# Side-chain swaps in a nanobody against UPF0102 protein ENL50_10965

The target is UPF0102 protein ENL50_10965 from a Deltaproteobacteria bacterium.

Target sequence: MFFKQKLGEKGEKLARGYLRKKGYRILEERYRTRFGELDLICREGKTIIFVEVRARKLEDGIKVEESIRDRKIEHLVKSAQVWLGRKRLKGFKLRFDLISVNFAIHPPELVHYPGWIQSHLDL

Starting nanobody, numbered sequentially along the chain: EVQLVESGGGLVQAGGFLRLSCELRGSVSSSGGMAWFRQAPGKEREFVAGMSSGTSYAEFVKGRFTISRDNAKSTVYLQMSSLKPEDTAIYFCARGFLLFNRWSLPVIPYWGRGTQVTVSS

All structures and binding outcomes here are computed predictions, and none has been measured.

## Mutant 1: V107P

Val107, in the binder's CDR3 loop, rests against the target's Val77, Phe96 and Ile117. The predicted effect of proline is strongly negative. No reliable binding mode emerges, perhaps because proline restricts the backbone and fits this hydrophobic patch poorly.

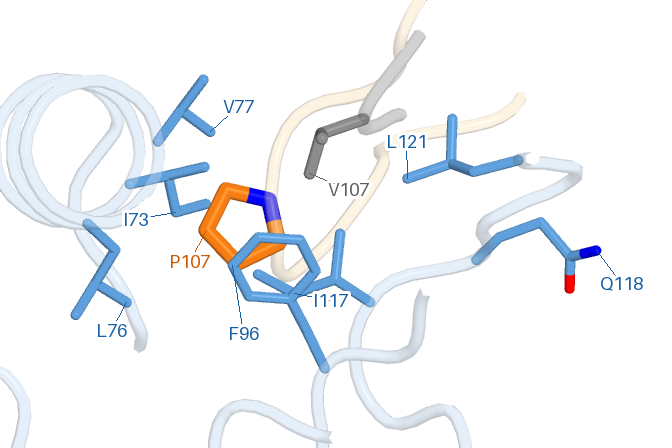
V107P near target Val77, Phe96 and Ile117, with the old side chain gray, the new one orange and target residues blue. Dashes in these pictures mark polar contacts in a single prediction; only those that persist from model to model count as bonds in the text.

## Mutant 2: I108M

Next door, binder Ile108 forms a backbone-to-backbone hydrogen bond with target Gln118. Methionine has a positive predicted effect, and this mutant becomes the baseline.

Met108 loses that bond and only grazes target Ile117, Gln118 and Ser119, while binder Tyr110 gains contact with target Ile68. An unbranched side chain may let the loop settle more comfortably, though the contacts offer no clear explanation.

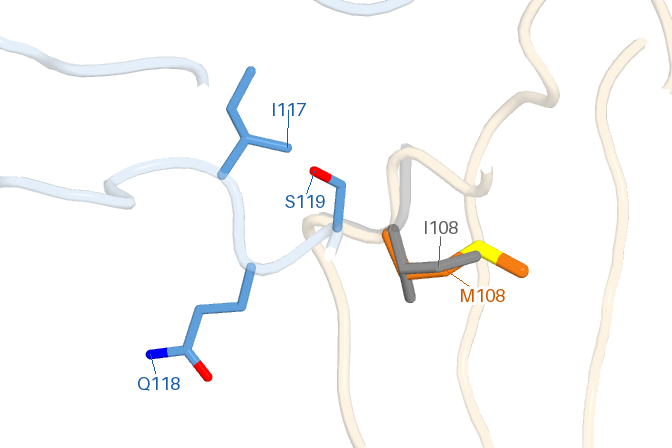
I108M beside target Ile117, Gln118 and Ser119.

## Mutant 3: N101D, S104L and L105V

In CDR3, Asn101 and Ser104 have no lasting target contact, and Leu105 just brushes target Leu123. Together the swaps have a positive predicted effect, so all three join I108M in the baseline.

The binder shifts position. Asp101 still has no steady partner, Leu104 skims target Leu94, and Val105 lies against target Gln118. Binder Pro106 now meets Leu94 too, and binder Pro109 gains a backbone hydrogen bond to target His120. In exchange, binder Ser29, Arg95 and Phe97 lose their respective links to target Glu74, Asp70 and Val77. The new seating probably suits the loop better, but no single swap can take the credit.

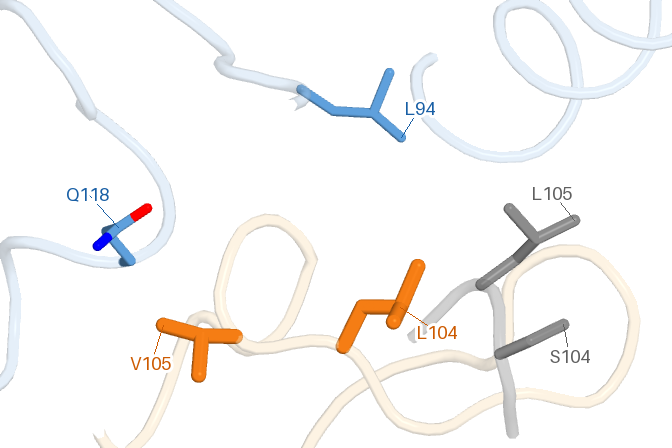
L105V and S104L with target Leu94 and Gln118.

## Mutant 4: F97Y, V105N and V107M

In CDR3, Phe97 covers Asp70, Ile73 and Glu74 on a target helix. Binder Val105 touches target Gln118, and binder Val107 touches target Val77 and Phe96. The predicted effect is sharply negative, with no dependable placement of the binder. Added polarity at 97 and 105 or extra length at 107 could each disturb the packing.

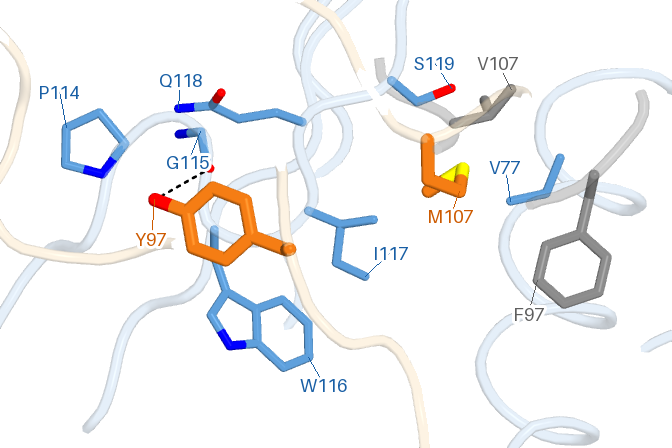
V107M and F97Y, with target residues including Val77, Ile117 and Gln118.

## Mutant 5: V28D, F97E and L99M

Val28 in CDR1 lightly touches target Asp70, binder Phe97 lies along the same helix, and binder Leu99 leans on target Gln81. This combination has a large negative predicted effect. The complex becomes uncertain, plausibly because two new carboxylates face the target's acidic Asp70 and Glu74, although losing the ring may be enough.

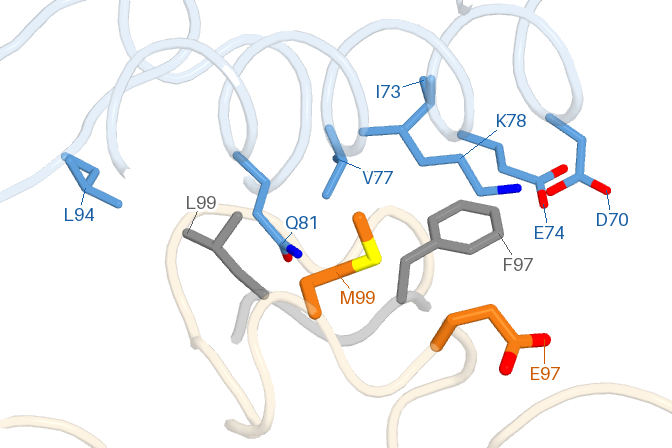
L99M and F97E near target Asp70, Ile73, Glu74 and Gln81.

## Mutant 6: S31R, F97Y and F100Y

Binder Ser31 hydrogen-bonds to target Glu74, which binder Phe97 also touches. Phe100 in CDR3 sits against target Gln81, Leu84 and Gly85, with a backbone hydrogen bond to Gln81. The predicted effect is heavily negative, and no convincing interface forms. Arginine may be too large to replace serine despite its complementary charge, or the tyrosine hydroxyls may be costly to bury.

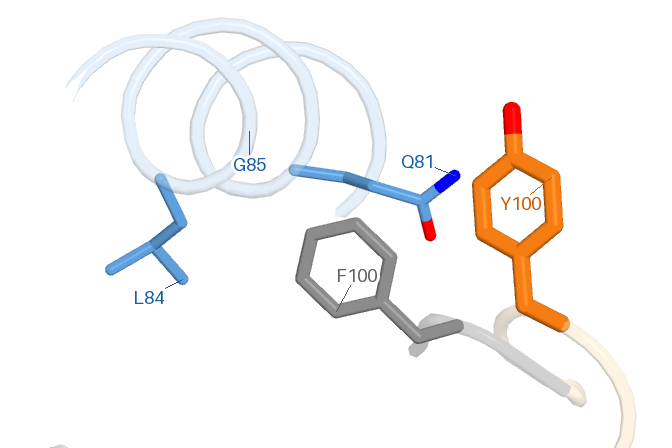
F100Y beside target Gln81, Leu84 and Gly85.

## Mutant 7: L98I, L104F and V107I

Binder Leu98 grazes target Val77 and Gln81, binder Leu104 grazes target Leu94, and binder Val107 sits on target Val77 and Phe96. Although all three stay hydrophobic, the predicted effect is strongly negative. The binder has no well-defined position, suggesting that branching or size matters at one or more of these sites.

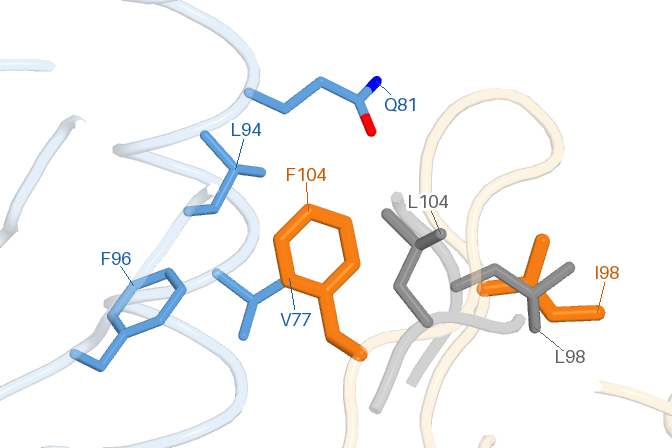
L104F and L98I with target Val77, Gln81, Leu94 and Phe96.

## Mutant 8: Y110F

At the end of CDR3, Tyr110 makes only glancing contact with target Arg69 and Asp70. Removing its hydroxyl has a large negative predicted effect.

Phe110 settles against Asp70, binder Ser29 regains its hydrogen bond to target Glu74, and binder Arg95 regains its salt bridge to Asp70. These apparent gains leave the result unexplained.

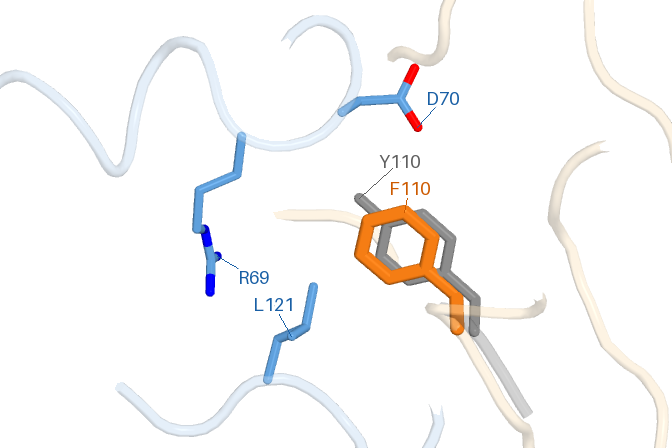
Y110F near target Arg69, Asp70 and Leu121.

## Mutant 9: V105H

Binder Val105 rests on target Gln118. With histidine here, the predicted effect is negative by a wide margin.

His105 makes a backbone hydrogen bond to Gln118, and the salt bridge from binder Arg95 to target Asp70 returns. Valine's compact nonpolar contact may be worth more than these polar links, which must compete with water.

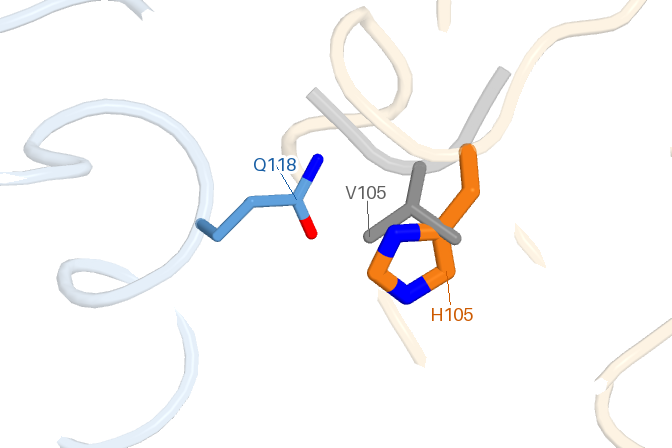
V105H next to target Gln118.

## Mutant 10: L99V

Binder Leu99 lies against Gln81 on the target helix. Shortening it has a severely negative predicted effect and leaves the docking unresolved. Valine branches closer to the backbone and probably cannot reach the surface that leucine covers.

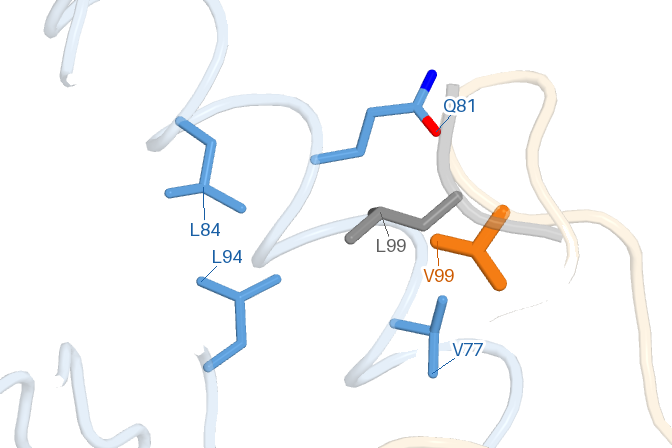
L99V with target Val77, Gln81, Leu84 and Leu94.

## Mutant 11: L98M, L99D and P106Y

Binder Leu98 brushes target Val77 and Gln81, binder Leu99 touches Gln81 more fully, and binder Pro106 meets Leu94 on a target strand. The predicted effect is strongly negative, without a trustworthy bound arrangement. Putting a charge at 99 or replacing the loop-stiffening proline with a bulky ring could be responsible.

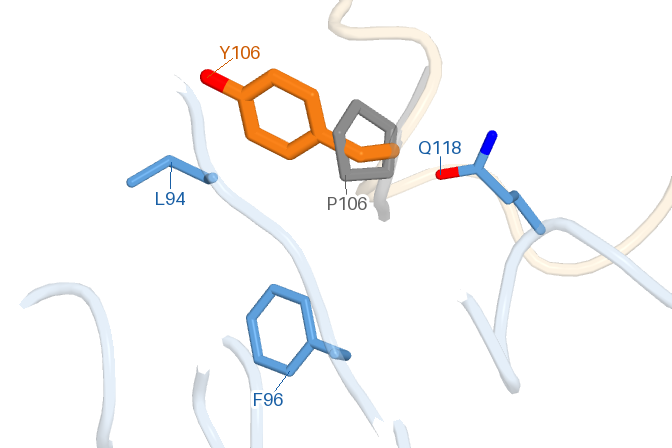
P106Y near target Leu94, Phe96 and Gln118.

## Mutant 12: F97I

The ring of binder Phe97 spans target Asp70, Ile73 and Glu74. Isoleucine alone produces a large negative predicted effect. The binder cannot be placed reliably, which suggests that this helix face needs a broad, flat partner as well as a hydrophobic one.

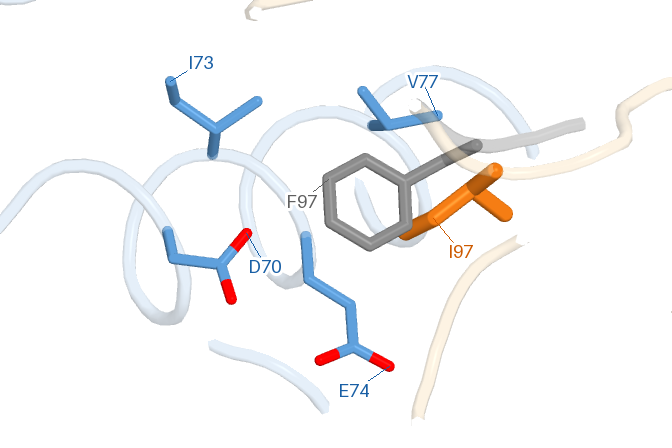
F97I against target Asp70, Ile73, Glu74 and Val77.

## Mutant 13: V107Y

Binder Val107 touches both Val77 on the target helix and Phe96 on a target strand. For tyrosine, the predicted effect is steeply negative, and no clear binding mode remains. Its ring is probably too big for the space that valine occupies.

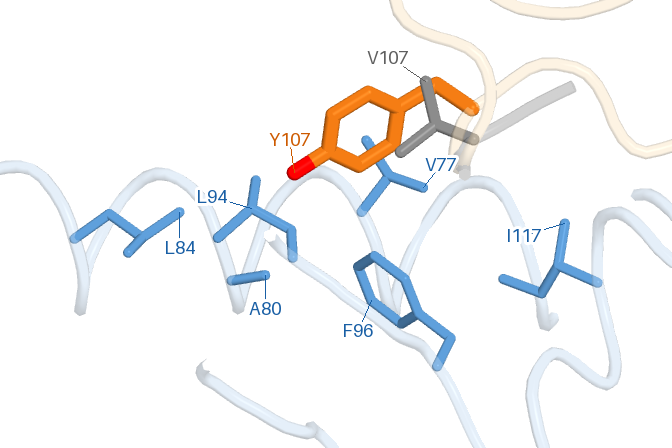
V107Y among target Val77, Ala80, Leu94, Phe96 and Ile117.

## Mutant 14: S29Q

Ser29 in CDR1 hydrogen-bonds through its backbone to target Asp70. The predicted effect is roughly neutral, and the baseline keeps serine. Gln29 loses the bond and only skims target Ser67, so that bond seems to contribute little.

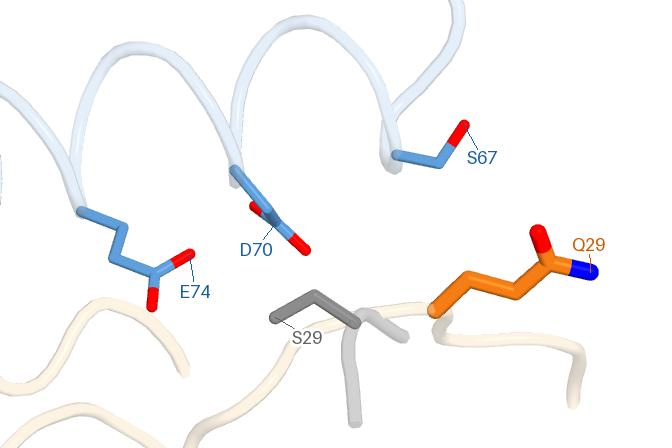
S29Q near target Ser67, Asp70 and Glu74.

## Mutant 15: V105Q, M108H and P109V

Binder Val105 contacts target Gln118, and binder Met108 brushes target Ile117 and Gln118. Binder Pro109 nestles against target Ile73 and Ile117 while its backbone bonds to target His120. The combined predicted effect is strongly negative.

The binder moves. Gln105 pairs backbones with Gln118 and both touches and hydrogen-bonds to His120, His108 meets target Glu65, and Val109 has no stable contact. Binder Leu99 and Leu104 replace Val107 on target Val77, and binder Pro106 leaves target Leu94. At target Asp70, binder Arg95 regains its salt bridge while Ser29 lets go. The new links probably fail to repay the packing lost at 106, 107 and 109.

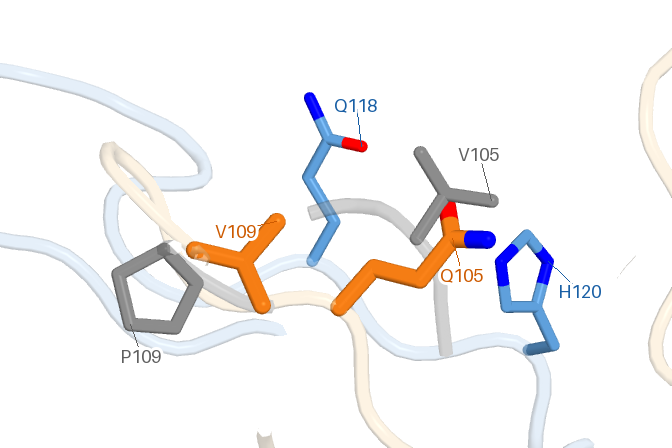
V105Q and P109V with target Gln118 and His120.

## The final design and what the predictions favor

The best design is mutant 3, carrying N101D, S104L, L105V and I108M. Relative to the start, their predicted effect is strongly positive. The interface is modelled with confidence and includes a salt bridge from binder framework Glu44 to target Lys93.

Final sequence: EVQLVESGGGLVQAGGFLRLSCELRGSVSSSGGMAWFRQAPGKEREFVAGMSSGTSYAEFVKGRFTISRDNAKSTVYLQMSSLKPEDTAIYFCARGFLLFDRWLVPVMPYWGRGTQVTVSS

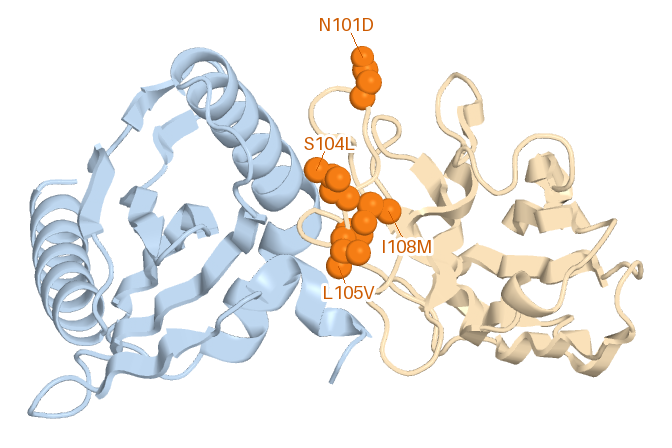
The final complex, with the target pale blue, the binder pale orange and side chains that differ from the start as orange spheres.

The predictions favor a closely fitted, largely hydrophobic CDR3. Along the target helix, that means a phenyl ring at binder position 97 and leucine's reach at 99. Against target Val77 and Phe96, it means a compact valine at 107. Single swaps support all three, along with Val105, Met108 and Tyr110 in the binder.

Binder Phe100, Pro106 and Pro109 supply further nonpolar contact, and Ser31 offers a small hydrogen-bonding partner for target Glu74. These change only in combinations, so their individual importance is less certain. Position 29 accepts serine or glutamine.

The predictions disfavor proline or extra bulk at 107, smaller branched residues at 97 and 99, and probably acidic groups facing target Asp70 and Glu74. They also give no reason to trade close packing for extra hydrogen bonds or for binder Arg95's salt bridge.